Student: How does an antibody grip a patch made largely of alanine, glycine and other small or nonpolar residues, with charged groups close by? That is the problem posed by this site on ATPase inhibitor subunit zeta from Inquilinus.

The target: MTSLDSRERAIEAAFQHDQETAFRIRTRRDRLLGFWAAELIGFAGAVADAYAADLVAEGVEQRQGSAIARKVRHDLAAHGVSLSAHRLGRKIDALERLARQQVMDESGALAKE

The starting Fv: VH: QVQLQQSRAELARPGASVKMSCKASGYTSTFILIQWVKQRPGQALEWIGYILITTGISKNNQKFKDKATLTADKSSSTAYMQLSSLTSDDSAVYYCARPESRLIYWGQGTTLTVSS VL: DIVLTQSPAILSVTPGDSVSLSCRASQSVRNFLHWYQQRSHESPRLLITYATRLASGIPSRFSGNGSGTDFTLNINSVETEDFGMYFCQQADSTPETFGGGTKLEIK

Co-folded model of the target and the binder:
């Protein structure tokens, strides 16, 4: 293995790690959003868990942030909860920051092992 | 108005399979959860599992893992349950239910009779 | 699995009596407990959601209380249409589970 081959493998590994971290953050954000929306709707217990799982699955499949926001706004409206796209967007941004913090804290704990 | 319409009663032989349906109507949603429940005469209700019609995500009670297969068709808003390798213990009324924020809607039930 | 134990199994009363039905969970289900009435050959009829919330269209003579592991359904001044089976359901965790029921019958 040449030094150029080793550098290429290192760059690819770092990129893969960054993609995995971004995926974990999006998944965590969507789960947090799901529980928050479920609470506003009045879903609880096992149904709230199912709603959050549904939202995470939608986020994985669509890969567009706007699709998640549209789904959540639609679901809220269908249950009599009115929220502007702007306010929902701000909530999603806040939950993304929280999700990032949680994922980074978990990664730090795993690295110490 | 939310309604759950279940398929007609079934009569089957031991060892056969049956597939019953539960059609949800009344409004459009991007989240439709259908639960399936079994009730044998004189017995407590048993939770079989749920399916999300919109994504196909499902969760089964371990007790029914090899007995019941849950599927859905999003375009028709219909959930399906297939029961395989039927025995007399499978003779029961099967309900679908749709939990919502303040209410739980129940279908009318599908009676399955398994006899030799 | 969370076991729901209902008592008594059979409750014989005269119309006008007030009764209390018990549902006990083997572990906490918080307030995610529902009460149902079921008449012969009918689908379950939702009475109470989340331990205490009266379902839409249910007469105010029905009420629920409790949290955690101990739950009660109360029927004030039983009417003739109230006879039948009553059962509880926990929706806190999967698999969801149901109680064995209490039969309310005319004395």
């Amino acid at each position: 293995m040449t030094s150029l081959d080793s550098r290429e493998r290192a760059i690819e590994a770092a990129f893969q790690h960054d993609q995995e971290t971004a995926f974990r953050i999006r998944t965590r954000r969507d789960r947090l959003l799901g529980f928050w929306a479920a609470e506003l709707i009045g879903f609880a217990g096992a149904v709230a868990d199912a709603y959050a799982a549904d939202l995470v699955a939608e986020g994985v499949e669509q890969r567009q942030g706007s699709a998640i926001a549209r789904k959540v706004r639609h679901d809220l409206a269908a249950h009599g909860v009115s929220l502007s796209a702007h306010r929902l967007g701000r909530k999603i941004d806040a939950l993304e920051r929280l999700a990032r913090q949680q994922v980074m804290d978990e990664s730090g704990a795993l690295a110490k092992e | 108005q939310v309604q759950l319409q279940q398929s007609r009663a079934e009569l089957a032989r031991p060892g056969a399979s049956v597939k019953m349906s539960c059609k949800a109507s009344g409004y459009t949603s991007t989240f439709i959860l259908i639960q399936w429940v079994k009730q044998r005469p004189g017995q407590a209700l048993e939770w079989i599992g749920y399916i999300l019609i919109t994504t196909g995500i499902s969760k089964n009670n371990q007790k029914f893992k090899d007995k019941a297969t849950l599927t859905a068709d999003k375009s028709s808003s219909t959930a399906y349950m297939q029961l395989s390798s039927l025995t007399s213990d499978d003779s029961a009324v099967y309900y679908c239910a749709r939990p919502e924020s303040r209410l739980i809607y129940w279908g009318q039930g599908t009676t399955l009779t398994v006899s030799s | 699995d969370i076991v729901l134990t209902q008592s008594p199994a059979i409750l014989s009363v005269t119309p006008g009596d007030s009764v209390s039905l018990s549902c006990r969970a083997s572990q906490s289900v918080r307030n995610f407990l529902h009460w149902y009435q079921q008449r012969s050959h009918e689908s379950p009829r939702l009475l109470i959601t989340y331990a205490t919330r009266l379902a839409s269209g249910i007469p105010s003579r029905f009420s629920g209380n409790g949290s955690g592991t101990d739950f009660t359904l109360n029927i004030n001044s039983v009417e003739t249409e109230d006879f039948g089976m009553y059962f509880c359901q926990q929706a806190d965790s999967t698999p969801e589970t149901f109680g064995g029921g209490t039969k309310l019958e005319i004395k």

Tutor: Such a surface offers few handles, so shape generally counts. Every structure and binding outcome here is computed, with no experiment behind it. HC and LC mark the antibody's heavy and light chains, unlabelled residues are the target's, and numbering runs sequentially along each chain. Each round challenges the incumbent, the best design so far.

Student: HC Y50 rests on A50, and HC S101 on I41, G42 and F43. If built, would HC Y50H/S101I beat the starting design?

Tutor: Probably not; it is predicted to fall short. The histidine meets A46 and V47, the isoleucine moves to H79, and HC L33 reaches V47. These contacts may not make up for those lost, but neither substitution can be blamed alone.

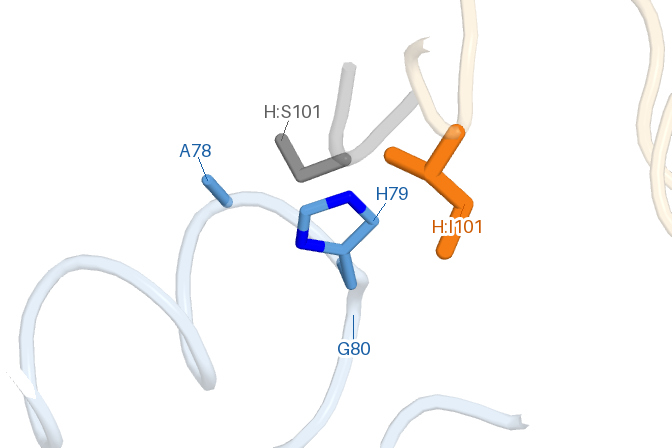
HC S101I near A78, H79 and G80, with the old side chain gray, the new one orange and target residues blue. Dashes in these pictures mark polar contacts in a single prediction; the description keeps to bonds found in a majority of the models.

Student: HC L52 lies against A50 and D54, while LC D92 grazes G45 and A46. Is HC L52H with LC D92P stronger, weaker or unchanged?

Tutor: Far weaker, by prediction, and no reliable pose emerges. Histidine may be too polar for the leucine's place, or proline may distort the LC loop.

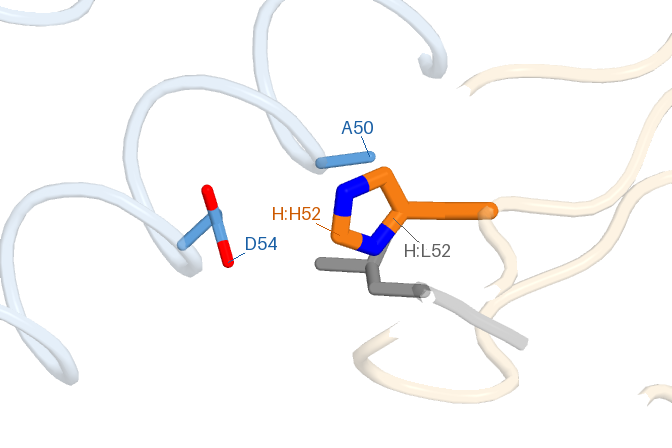
HC L52H beside A50 and D54.

Student: Should HC Y50W/R102L with LC T94S be avoided? HC Y50 touches A50, HC R102 has no stable contact, and LC T94 brushes A46.

Tutor: No, predicted binding improves, making this the incumbent. The tryptophan keeps A50, LC S94 and framework HC W47 settle against A46, and HC L33 meets V47 and A50. HC L102 stays unengaged. HC T30 loses its backbone hydrogen bond to K71 and its bond to D75, and HC E100 releases H79. Broader nonpolar packing plausibly outweighs those losses, though the credit belongs to the set.

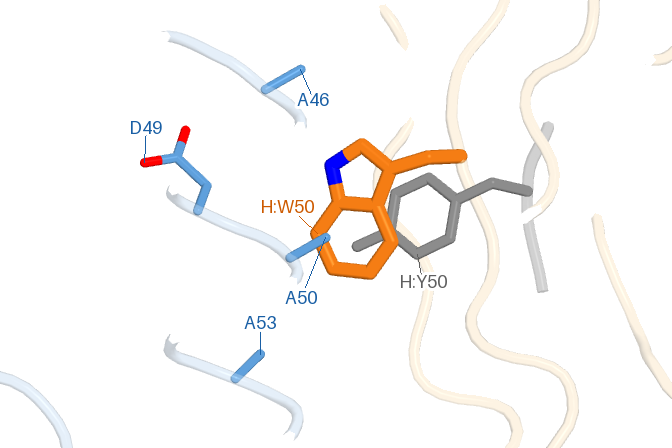
HC Y50W among A46, D49, A50 and A53.

Student: HC I32 has no lasting contact, and HC S101 now leans on H79. Would HC I32R/S101I bind less well?

Tutor: No, it is expected to bind better, and both substitutions carry forward. The arginine finds no steady partner, the isoleucine skims I41, G42 and H79, and HC T30 gains hydrogen bonds to D75. HC S101I also features in the losing first round, so its value may depend on context, or the arginine may help indirectly.

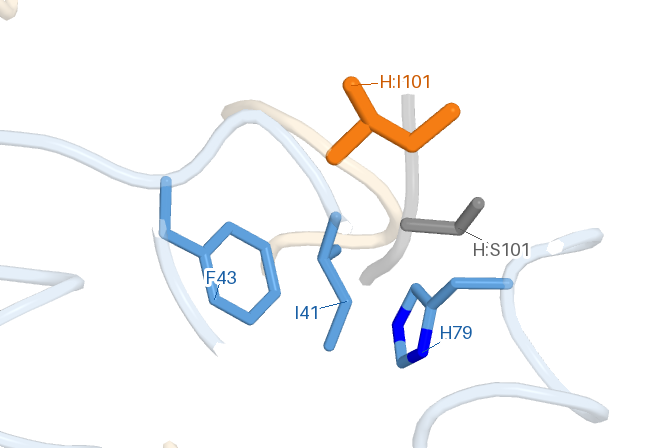
HC S101I near I41, F43 and H79.

Student: LC F32 covers A44, and LC E96 touches A46. Would LC F32Y/E96R outdo the incumbent?

Tutor: Probably not; the model puts it far behind. Tyrosine keeps A44, but arginine only grazes A46 and V47. HC I101 gains H79, while HC T30 loses its backbone bond to D75. A long, positive side chain may fit this nonpolar spot poorly, though the round cannot separate the substitutions.

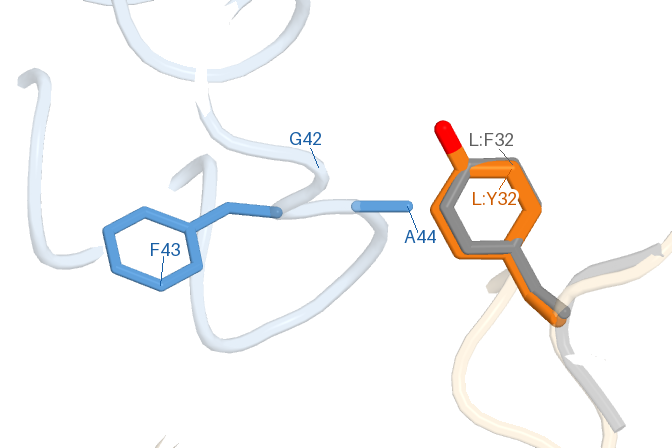
LC F32Y beside G42, F43 and A44.

Student: HC F31 nestles among F43, V47, A50, Y51 and D54, and HC P99 touches V47. How would you sort HC F31W/P99R: stronger, weaker or unchanged?

Tutor: As a much weaker predicted binder. Arginine retains V47, but tryptophan loses D54, and HC T30 loses its bonds to K71 and D75. New contacts, including a salt bridge from HC K59 to D49, do not rescue it. The added bulk may push the antibody out of register.

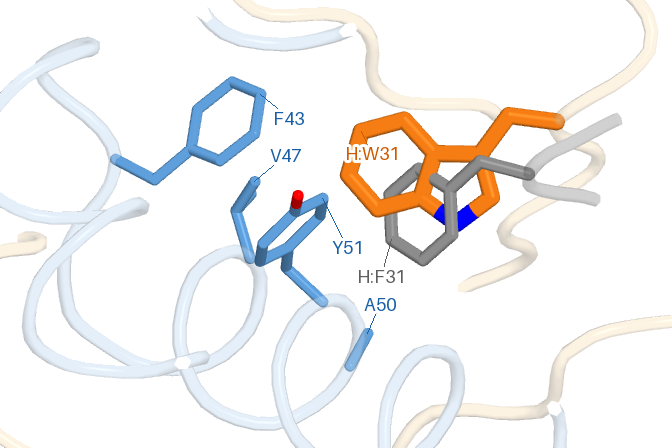
HC F31W among F43, V47, A50 and Y51.

Student: HC T28 lightly touches H74 and A78, as HC E100 does H79. Is HC T28S/E100L one to avoid?

Tutor: Yes, computed binding drops. Neither replacement holds a contact, and HC T30 lets go of D75, although HC I101 gains F43. Those light peripheral contacts may help position the loops.

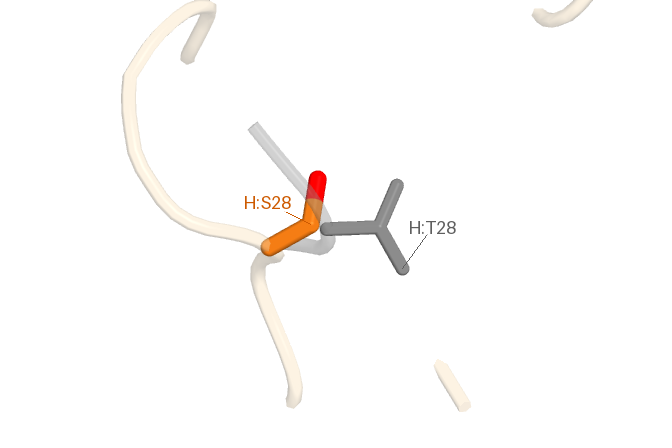
HC T28S, with no target residue close enough to draw.

Student: Would LC F32S, replacing the ring that lies on A44, bind less well?

Tutor: Yes, less well in the model. Serine hardly reaches A44, the backbone bond with G45 passes from LC D92 to LC A91, and HC T30 loses its backbone bond to D75. A broad ring probably covers the alanine better than a small polar group can.

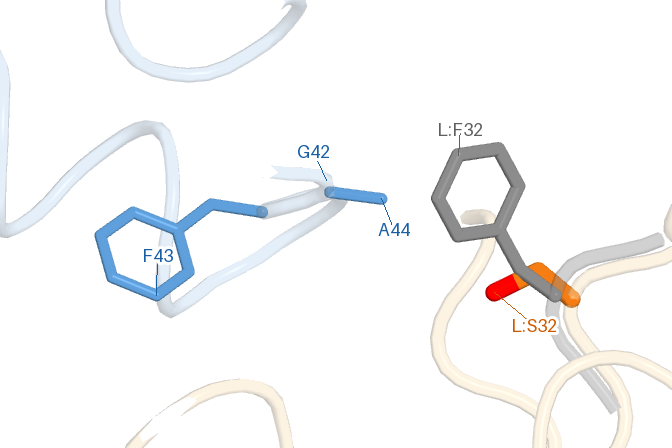
LC F32S beside G42, F43 and A44.

Student: HC L33 sits against V47 and A50. Would HC L33R beat the incumbent?

Tutor: Probably not; it is predicted to fall far short, with no trustworthy pose. The likely cost is burying a charge against nonpolar side chains that cannot replace the water around it.

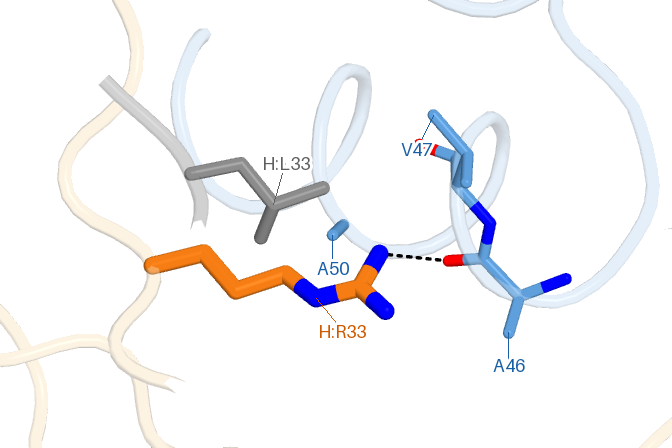
HC L33R near A46, V47 and A50.

Student: HC L103 has no consistent contact with the target. Does HC L103E come out stronger, weaker or unchanged?

Tutor: Stronger, by prediction, so it becomes the incumbent. The glutamate holds no contact either. HC I101 settles onto G42 and F43, while HC T30 loses D75 and LC Y50 stops packing against G42. The substitution may reshape the HC loop, but the contacts do not establish why it helps.

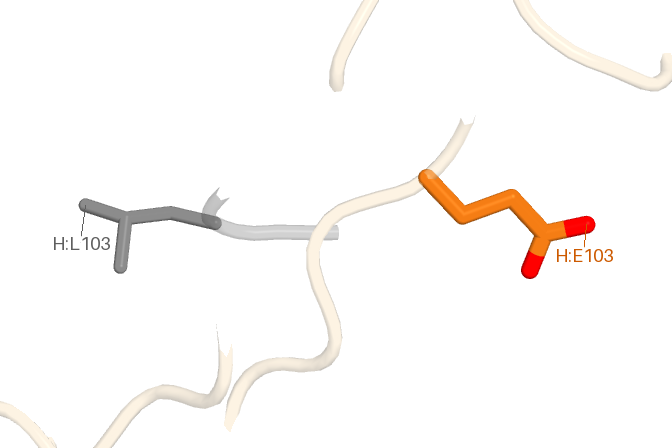
HC L103E, with no target residue near enough to show.

Student: Should LC F32Y alone be avoided? The phenylalanine still rests on A44.

Tutor: Not necessarily; it is modelled as about neutral, and the incumbent stays. Tyrosine also covers A44, so either ring seems adequate. That points to LC E96R as the likelier cause of the earlier loss.

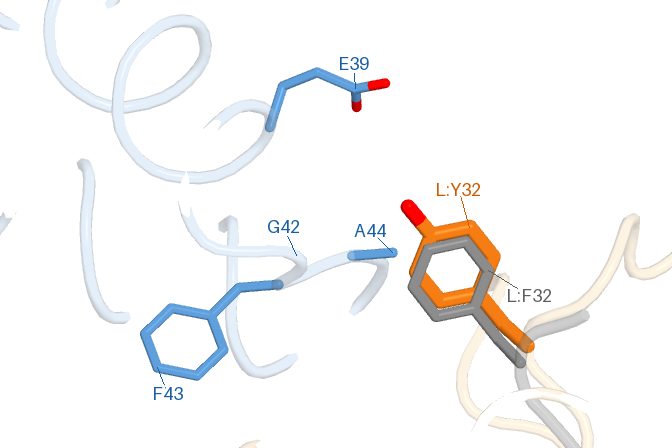
LC F32Y near E39, G42, F43 and A44.

Student: HC T30 bonds to K71, HC F31 spans F43, V47, A50, Y51 and D54, and LC A91 brushes A44 and G45. Would HC T30N/F31L with LC A91S bind less well?

Tutor: Yes, predicted binding falls. Asparagine merely skims H74 and D75, and leucine keeps only Y51 and D54. HC W50 loses A46, and HC E100 loses H79. A backbone bond from the serine to G45 and a salt bridge from LC R30 to E39 apparently cannot offset the missing packing and hydrogen bonds, though no substitution is isolated.

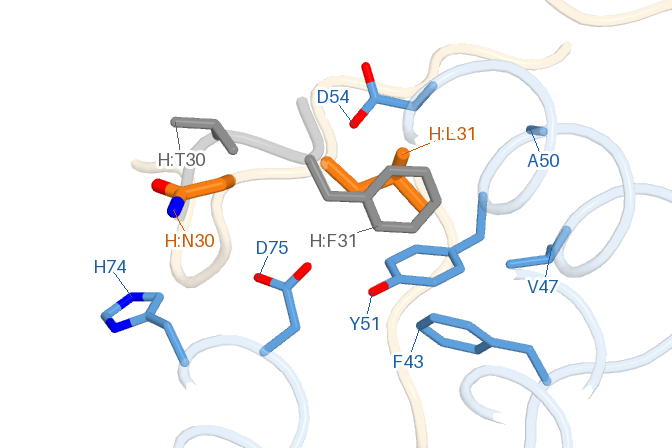
HC T30N/F31L among F43, V47, A50, Y51, D54, H74 and D75.

Student: LC S94 lies against A46. If built, would LC S94I surpass the incumbent?

Tutor: Probably not; it is expected to bind worse. Isoleucine reaches G45, A46 and D49, and HC W50 gains D49 and A53, but HC L52 loses A53 and HC E100 loses H79. The larger side chain may tilt the interface, trading useful contacts for poorer ones.

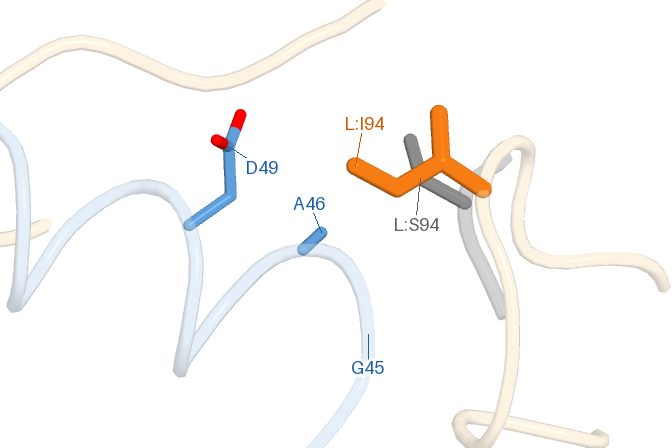
LC S94I beside G45, A46 and D49.

Student: HC W50 covers A46 and A50. Where does HC W50F belong: stronger, weaker or unchanged?

Tutor: Far weaker, as computed. Phenylalanine keeps only A50. HC L52 shifts from A53 to A50 and HC E100 loses H79, although HC I57 picks up A53 and HC K59 pairs with D49. Tryptophan's double ring probably spans the alanines in a way a single ring cannot.

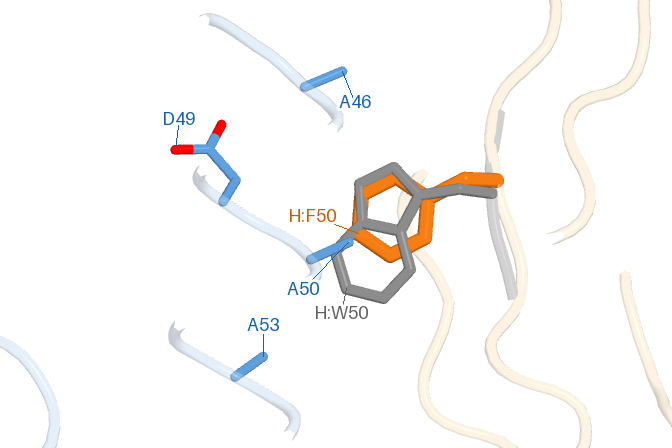
HC W50F among A46, D49, A50 and A53.

Student: Should HC F31Y be avoided? That ring still contacts F43, V47, A50, Y51 and D54.

Tutor: Yes, predicted binding drops sharply. Tyrosine retains only Y51 and D54, and HC I101 trades F43 for H79, although HC T30 regains D75. The pocket seemingly has no room or partner for the hydroxyl.

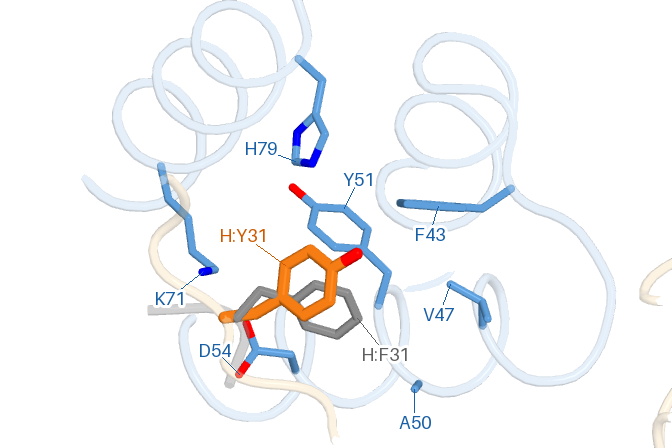
HC F31Y among F43, V47, A50, Y51, D54, K71 and H79.

Student: Which design is best overall?

Tutor: The one carrying HC I32R/Y50W/S101I/R102L/L103E and LC T94S. It has a confidently modelled interface and is predicted to bind far better than the start.

Its sequence: VH: QVQLQQSRAELARPGASVKMSCKASGYTSTFRLIQWVKQRPGQALEWIGWILITTGISKNNQKFKDKATLTADKSSSTAYMQLSSLTSDDSAVYYCARPEILEIYWGQGTTLTVSS VL: DIVLTQSPAILSVTPGDSVSLSCRASQSVRNFLHWYQQRSHESPRLLITYATRLASGIPSRFSGNGSGTDFTLNINSVETEDFGMYFCQQADSSPETFGGGTKLEIK

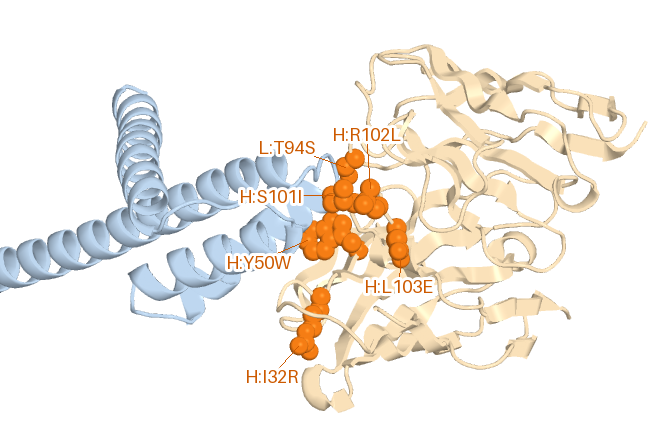
The final complex, with the target pale blue, the antibody pale orange and the substituted side chains as orange spheres.

Student: What does this target want from a binder?

Tutor: The predictions favor closely fitted nonpolar packing around A46, V47 and A50, with phenylalanine at HC 31, tryptophan at HC 50 and leucine at HC 33. Beside that core, they favor an aromatic ring at LC 32 over A44 and a small residue at LC 94.

The best model also has HC L52 on A53 and D54, HC P99 on V47, and HC I101 along I41 to F43, with hydrogen bonds from HC T30 to K71, HC E100 to H79 and the LC D92 backbone to G45. Those positions change only in combinations, so their preferences are less certain.

The predictions argue against arginine at HC 33, a hydroxyl on the HC 31 ring, a smaller ring at HC 50 and extra bulk at LC 94. They reward fit over added contacts, and suggest that even a residue off the interface, such as HC E103, can matter.